# Reading an antibody interface on EngB

A binder to this face of the bacterial GTP-binding protein EngB has a mixed chemical problem to solve. It must cover hydrophobic side chains, accommodate closely spaced acidic and basic groups, and offer hydrogen bonds to backbone that would otherwise meet water. The structures here are computed, and every binding effect is a prediction drawn from them, not a measurement.

EngB sequence: MNLREVKLVTTAYLPDQLILTGALQVAFAGRSNVGKSSLLNRLFNRKGLAKVSNSPGKTQSVNYFLVNDQIYFVDLPGYGYAKTSAQERRRWQKLLEHYFENSKALAGLAHLIDIRHEPSEHDVLLHEWTAPLVKYHLYVLTKSDKVSRTRQVQAAAALAKQFQIDRESIVSFSAETGDNKHLILQWVSSLMEAKS

Starting antibody Fv: VH: QVQLVQSGAEVKKPGASVKVSCKASGYSFDFGSIHWVRQAPGQGLEWMGNINIQFGDTNYAEKFKNRVTMTRDTSISTAYMELSRLRSDDTAVYYCARELFTMGMDYWGQGTLVTVSS VL: DIVMTQSPLSLPVTPGEPASISCRSSQNLLGKYGTIRLEWYLQKPGQSPQLLIYKVSSRASGVPDRFSGSGSGTDFTLKISRVEAEDVGVYYCFQRHQDSRTFGQGTKVEIK

Predicted structure:
């Protein structure tokens, strides 16, 4: 898949603002600071198009990037940020619950996990929740440039065992080097082919 | 166009080893898995194992675990299956098959006939 | 070790009519997280196998919509809504549950 055009077309803060039908969607999820925005910007070959939010109290949203006028790359809000208010955390929960339970256009979920850490409690809960709801998953071990090749193999094996997934669903990735970004784009192409 | 091209037919004696190659083209040979599946004459398909191309780890069927070795060389886009201590009942066509993203074995090689006879 | 049992082993068909192939596993294939990995393959005479269905019901690229897969637990079915002459060959189910990977024994489909 070659990304010729990428536009941020919609930002959703509430369930009624979500795009749930129409063009195919691929969603990207992970903990805050997992490197999701860096991954998206690397895929888009653009600086700063997908934005990182590290500030306490900043409102979290679902961002829809229309790629080649054909498919949405959906940037889901990061989870596990400790300084978030109980009210904002409840808003996030309702927003994501509505999205995953009701999106007819969602084809696949890229679940980002920092390769340096075991999956968090929130990563486990997301996997438990989305495994039966979303047909296609890719598990992206981010920041792969920070560990040895041997450690990458070990992390993939451990994740596969814990999440009961096959190695073919796991890719390592580095936004720093751009390593394996083509695999993520190839996965998206495979989803588009499966739905056509 | 994705293709898997296997090495040619081989005739071996009992007790020998055979190494079958599977050269991939038409996609980046840096991800997914190569599966090895055999078929004895007039029989069904039998899964032998696979190798993950990105990570290099293998999963072998218990029947073959002590006699099979699967490897890959990404620099020449090639996977290998070596079966040792051959017996006459190892006579079969050996297939390689690609899998990406847990979407099944979507492209298969042409098969390699291995005949084991004294 | 998971045994996959296909029925029937031989299936004579008339072109234009439906066909159905059953595959039963010796144990439940439902994973801890609510997913099942079951595939169907066709080997036409003199050819390498080809993928038809993965994840119980997903058609592989280029597979006609007359092929459909269904099932849960231990019982799985491949259906051909209107058999064509090019559909002859041996059909195999294939399971991947935990570390286990096994084919069924095959179902030979041929024209009456």
């Amino acid at each position: 898949m070659n990304l010729r055009e990428v536009k941020l077309v919609t930002t959703a803060y509430l369930p009624d603002q979500l795009i749930l039908t129409g063009a195919l969607q691929v969603a990207f999820a992970g903990r805050s600071n997992v490197g999701k925005s860096s991954l998206l910007n690397r895929l888009f070959n653009r600086k700063g198009l997908a934005k990182v939010s590290n500030s306490p109290g900043k409102t979290q949203s679902v961002n829809y990037f229309l790629v080649n006028d054909q498919i949405y790359f959906v940037d889901l809000p990061g989870y596990g940020y400790a300084k978030t208010s109980a009210q904002e955390r409840r808003r996030w929960q309702k927003l994501l619950e509505h999205y995953f339970e009701n999106s007819k256009a969602l084809a696949g979920l890229a679940h980002l996990i920092d390769i340096r850490h075991e999956p968090s409690e929130h990563d486990v809960l997301l996997h438990e929740w989305t495994a039966p709801l979303v047909k296609y998953h890719l598990y992206v071990l981010t920041k792969s440039d920070k560990v040895s090749r041997t450690r990458q193999v070990q992390a993939a094996a451990a994740l596969a065992k814990q999440f009961q997934i096959d190695r073919e669903s796991i890719v390592s990735f580095s936004a720093e080097t751009g390593d394996n970004k083509h695999l993520i784009l190839q996965w998206v192409s495979s989803l588009m082919e499966a739905k056509s | 166009q994705v293709q898997l091209v296997q090495s040619g037919a081989e005739v071996k004696k009992p007790g020998a080893s055979v190494k079958v190659s599977c050269k991939a083209s038409g996609y980046s040979f840096d991800f997914g898995s190569i599966h090895w599946v055999r078929q004895a004459p007039g029989q069904g398909l039998e899964w032998m194992g696979n190798i993950n191309i990105q990570f290099g780890d293998t999963n072998y069927a218990e029947k073959f675990k002590n006699r099979v070795t699967m490897t890959r060389d990404t620099s020449i886009s090639t996977a290998y299956m070596e079966l040792s201590r051959l017996r006459s009942d190892d006579t079969a066509v050996y297939y390689c098959a690609r899998e990406l993203f847990t979407m099944g074995m979507d492209y298969w090689g042409q098969g390699t006939l291995v005949t084991v006879s004294s | 070790d998971i045994v996959m049992t296909q029925s029937p082993l031989s299936l004579p068909v008339t072109p234009g009519e439906p066909a159905s192939i059953s595959c039963r596993s010796s144990q439940n294939l439902l994973g801890k997280y609510g997913t099942i990995r079951l595939e169907w393959y066709l080997q036409k005479p003199g050819q390498s196998p080809q993928l038809l269905i993965y994840k119980v019901s997903s058609r592989a690229s280029g597979v006609p919509d007359r092929f459909s897969g269904s099932g849960s637990g231990t019982d799985f079915t491949l259906k051909i809504s209107r058999v064509e002459a090019e559909d002859v060959g041996v059909y195999y189910c294939f399971q991947r549950h935990q570390d286990s990977r096994t084919f069924g024994q095959g179902t030979k489909v041929e024209i009456k």

Numbering is sequential along each chain. Antibody residues are marked VH or VL, and unmarked residues belong to EngB. Each variant is built on the baseline, the best design so far.

## The light chain at Lys135 and Asp166

With VL S58G and VL R101N, predicted binding is far weaker. In the baseline, VL Ser58 hydrogen-bonds to Lys135 and VL Arg101 forms a salt bridge with Asp166. Losing that charge pair is a plausible cause, but the variant yields no reliable structure to inspect.

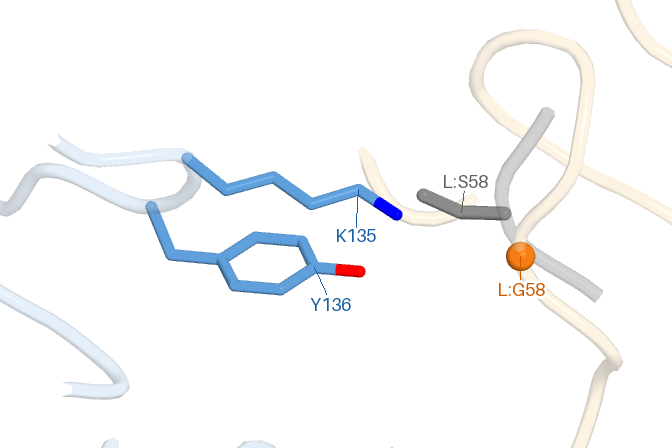
VL S58G near Lys135 and Tyr136, with the old side chain gray, the new one orange and EngB residues blue. Only one of the repeated predictions is pictured each time, with dashes for its possible hydrogen bonds; the text follows the consensus of the predictions, so the two can differ.

VL K55V with VL S61Q is predicted to be harmless but no improvement, so the baseline stands. Valine gives up a hydrogen bond to the Lys135 backbone, which appears dispensable, and VL position 61 only grazes Glu193 either way.

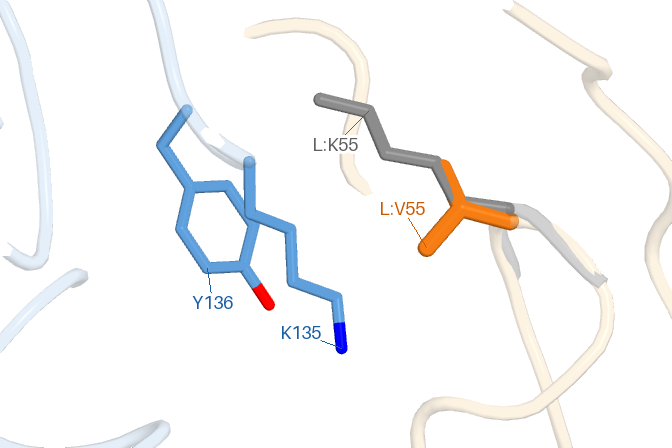
VL K55V beside Lys135 and Tyr136.

## CDR-H2 around Arg167 and Ile170

The combination of VH N50K, VH Q54Y and VH E99Y underperforms in silico. VH Lys50 gains a salt bridge to Glu168, and VH Tyr99 removes a negative charge beside it. However, VH Tyr54 trades glutamine's hydrogen bonds to the Ile170 and Ser172 backbone for bonds to Arg149, Gln152 and Asn180, possibly a poor exchange.

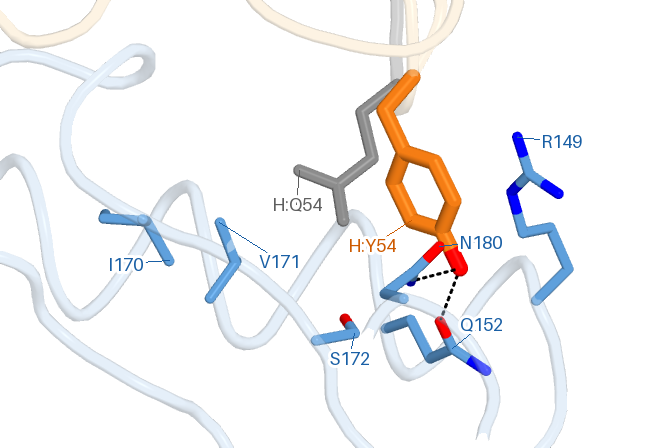
VH Q54Y among Arg149, Gln152, Ile170, Ser172 and Asn180.

VH F55E with VL K32S is computed to be strongly unfavorable. VH Phe55 normally rests against Gln152, Val153, Ala156 and Ile170, while VL Lys32 contacts Gln164. The variant cannot be placed with confidence, but a carboxylate probably suits the phenylalanine's largely nonpolar patch badly.

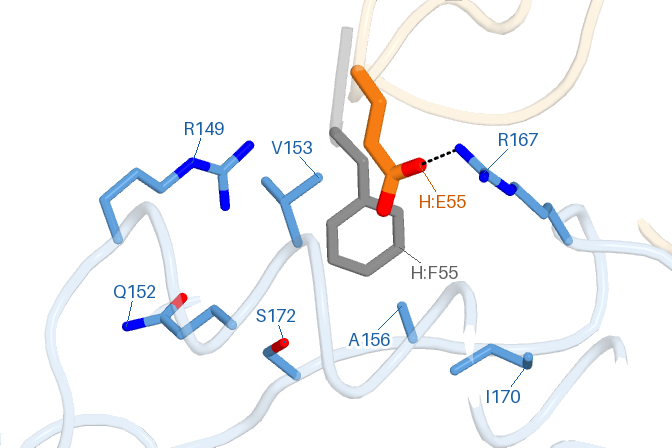
VH F55E with Gln152, Val153, Ala156 and Ile170.

VH D57Q and VL K55W leave predicted binding about the same and are not kept. VH Gln57 replaces the salt bridge to Arg167 with a hydrogen bond and packing, which may compensate. VL Trp55 leans on Lys135 without bonding to its backbone, again suggesting a tolerant position.

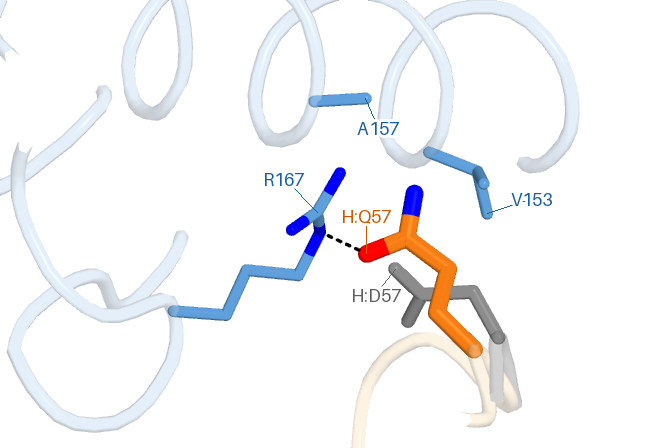
VH D57Q beside Val153 and Arg167.

## Around Tyr136 and Trp187

The variant carrying VL Y54S and VL H97F outperforms in silico and becomes the baseline. The framework tyrosine's hydrogen bond and packing with Tyr136 disappear, and VL Lys55 now lies against that ring. Neither new residue contacts EngB steadily, so direct contacts do not explain the gain.

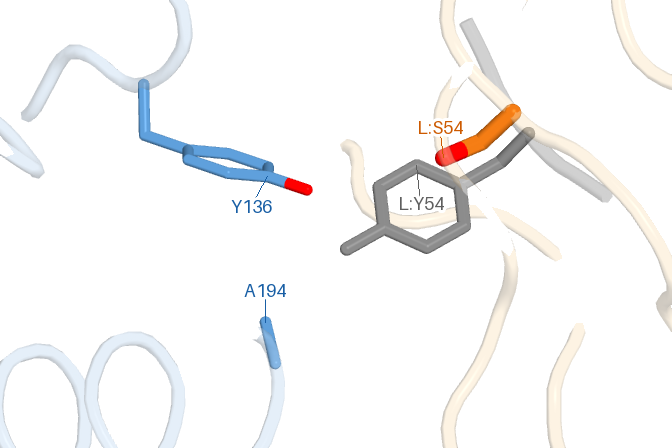
VL Y54S near Tyr136 and Ala194.

Together, VH N52D, VH M103R and VL T35N are predicted to be very harmful. VH Asp52 settles against Arg167, but VL Asn35 loses threonine's contact with Ala131. VH Arg103 hydrogen-bonds to Ser190 while giving up methionine's contact with Leu191, and a charge may be costly on this nonpolar surface.

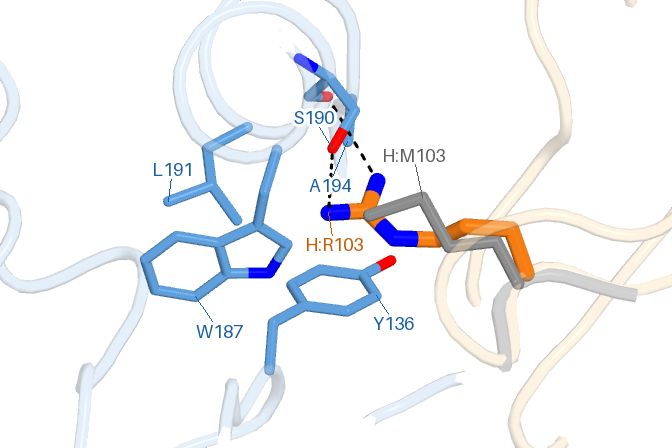
VH M103R among Tyr136, Ser190 and Leu191.

Predicted binding is much weaker with VH Q54I, VH F101Y and VL Y33M. VH Tyr101 stays against Leu138, Gln186 and Trp187 and gains hydrogen bonds to Leu183 and Gln186, but loses the backbone pairing with Glu168. VH Ile54 cannot bond to the Ile170 and Ser172 backbone, and VL Met33 lets go of Gln162, Phe163 and Gln164. Any of these losses could matter.

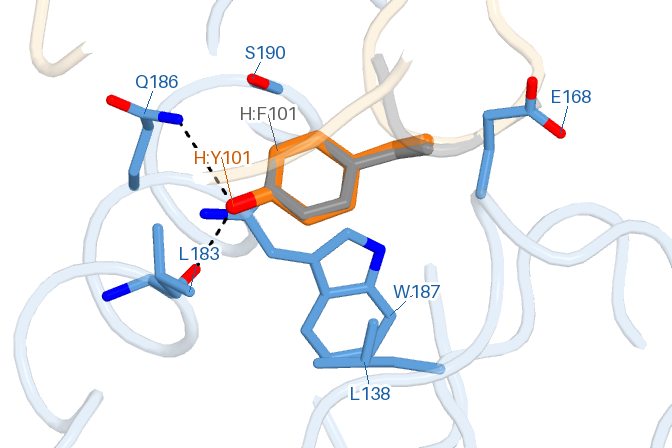
VH F101Y with Leu138, Glu168, Leu183, Gln186 and Trp187.

## CDR-H3 at the acidic stretch

VH E99A with VL S58K is computed to be unfavorable. Alanine removes an acid close to Asp166 and Glu168, yet VH Phe101 loses its backbone bond to Glu168, so the glutamate may help shape the loop. Meanwhile, VL Lys58 exchanges serine's hydrogen bond to Lys135 for contact with Tyr136.

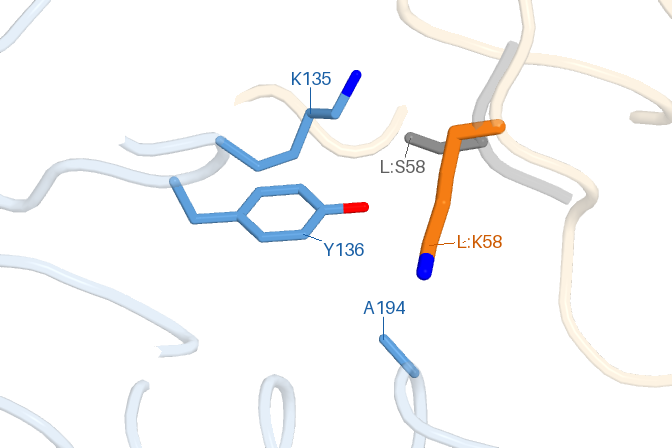
VL S58K beside Lys135 and Tyr136.

Pairing VH Q54R with VH E99N gives weaker predicted binding. VH Arg54 reaches Asn180 but abandons the Ile170 and Ser172 backbone and brings positive charge near Arg149. VH Asn99 only brushes Glu168, and the VH Phe101 backbone bond is again missing.

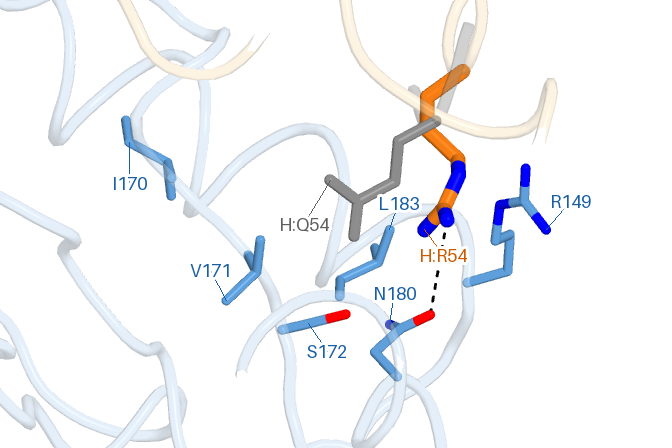
VH Q54R among Arg149, Ile170, Ser172 and Asn180.

VH L100I, VH T102E and VL K32R are jointly predicted to be helpful and are carried forward. Where threonine simply packed, VH Glu102 hydrogen-bonds to the Asp166 backbone, perhaps outweighing the repulsion between the acids. VH Ile100 remains peripheral, and VL Arg32 keeps its main-chain bond to Gln164. Elsewhere, VH Phe55 regains contact with Ile170.

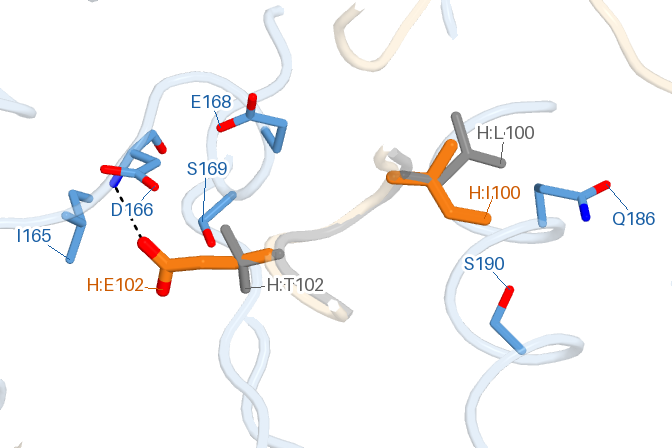
VH T102E and VH L100I with Asp166, Glu168, Ser169 and Ser190.

## CDR-H1 at His182, and the loops across the interface

The variant with VH D30M and VL Y33L underperforms badly in silico. VH Met30 loses aspartate's hydrogen bond and packing with His182. VL Leu33 still covers His127 and Glu128 but, like methionine earlier, misses Phe163, Gln164 and the Gln162 backbone, suggesting that tyrosine's ring and hydroxyl are useful here.

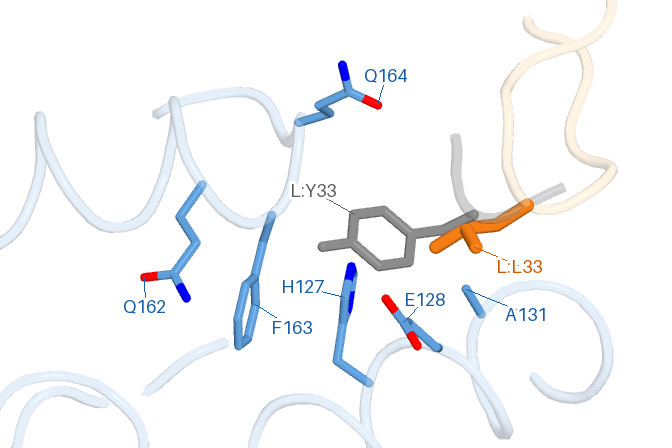
VL Y33L among His127, Glu128, Gln162, Phe163 and Gln164.

As a set, VH S28T, VH Q54S and VH M103R are predicted to be harmful. VH Thr28 stays at the fringe, and VH Ser54 seems too short to reach the Ile170 and Ser172 backbone. VH Arg103 again trades Leu191 for bonds to Ser190, while VH Glu102 loses its bond to Asp166.

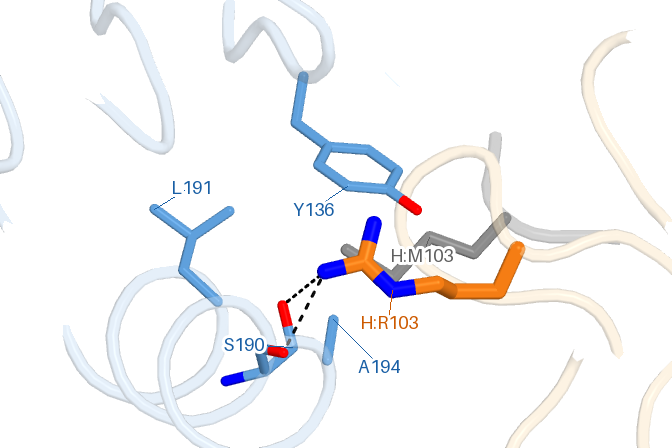
VH M103R beside Tyr136, Ser190 and Leu191.

With VH S28V, VH G32E and VL R96K, predicted binding is far weaker. Direct contacts explain little: VL Lys96 preserves the salt bridge to Asp166, VH Val28 only skims His182, and VH Glu32 finds no stable partner. Replacing glycine might distort neighboring loops, since VH Phe101 and VH Glu102 lose their bonds to the EngB backbone.

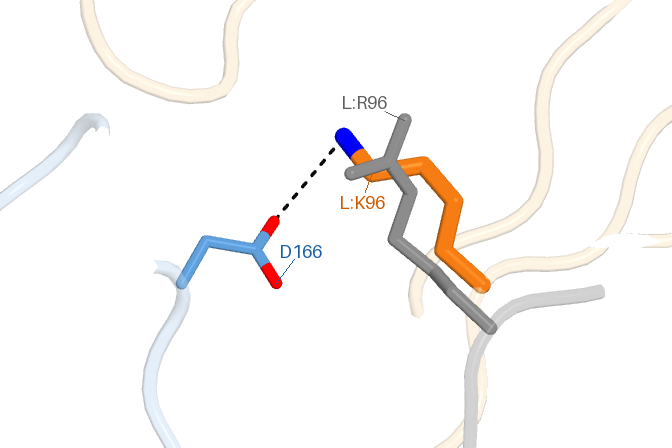
VL R96K beside Asp166.

VH F31Y with VL Q98N is computed to be favorable, and both edits are kept. VH Tyr31 lies against Leu183 and Gln186 as phenylalanine did, while VL Asn98 turns a glancing contact with Gln164 into a hydrogen bond. That bond may contribute, though neither edit is tested alone.

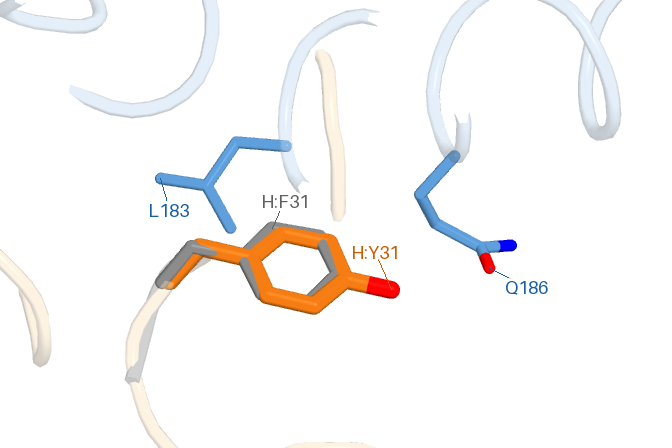
VH F31Y beside Leu183 and Gln186.

## The whole interface

The best design carries VH F31Y, L100I and T102E with VL K32R, Y54S, H97F and Q98N. It far outperforms the start in silico, and its interface is modeled with confidence.

Final sequence: VH: QVQLVQSGAEVKKPGASVKVSCKASGYSFDYGSIHWVRQAPGQGLEWMGNINIQFGDTNYAEKFKNRVTMTRDTSISTAYMELSRLRSDDTAVYYCAREIFEMGMDYWGQGTLVTVSS VL: DIVMTQSPLSLPVTPGEPASISCRSSQNLLGRYGTIRLEWYLQKPGQSPQLLISKVSSRASGVPDRFSGSGSGTDFTLKISRVEAEDVGVYYCFQRFNDSRTFGQGTKVEIK

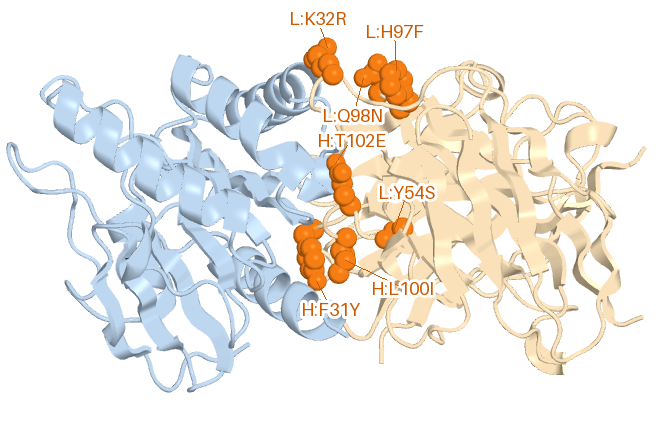
The final complex, with EngB pale blue, the antibody pale orange and side chains that differ from the start as orange spheres.

## What this surface asks of a binder

Because edits always come in groups, preferences at single positions are inferences. The predictions favor nonpolar side chains on the hydrophobic patches: VH Phe55 on Val153, Ala156 and Ile170, VH Phe101 on Leu138 and Trp187, and VH Met103 on Tyr136, plus an aromatic ring at VH position 31 over Leu183.

They also favor hydrogen bonds to EngB's backbone, from VH Gln54, VH Glu102, VL Tyr33 and the main chain of VH Phe101. VL Arg37, VL Arg96 and VL Arg101 supply positive charge around Asp166, while short polar side chains at VH position 30 and VL position 98 meet His182 and Gln164. VL positions 55 and 61 and VH position 57 appear tolerant.

The predictions disfavor variants that put charge at VH positions 32, 55 or 103, or that replace VH Gln54, VL Tyr33 or VL Arg101. They also caution against removing VH Glu99 merely because it sits near other acids, since every variant that does so underperforms in silico.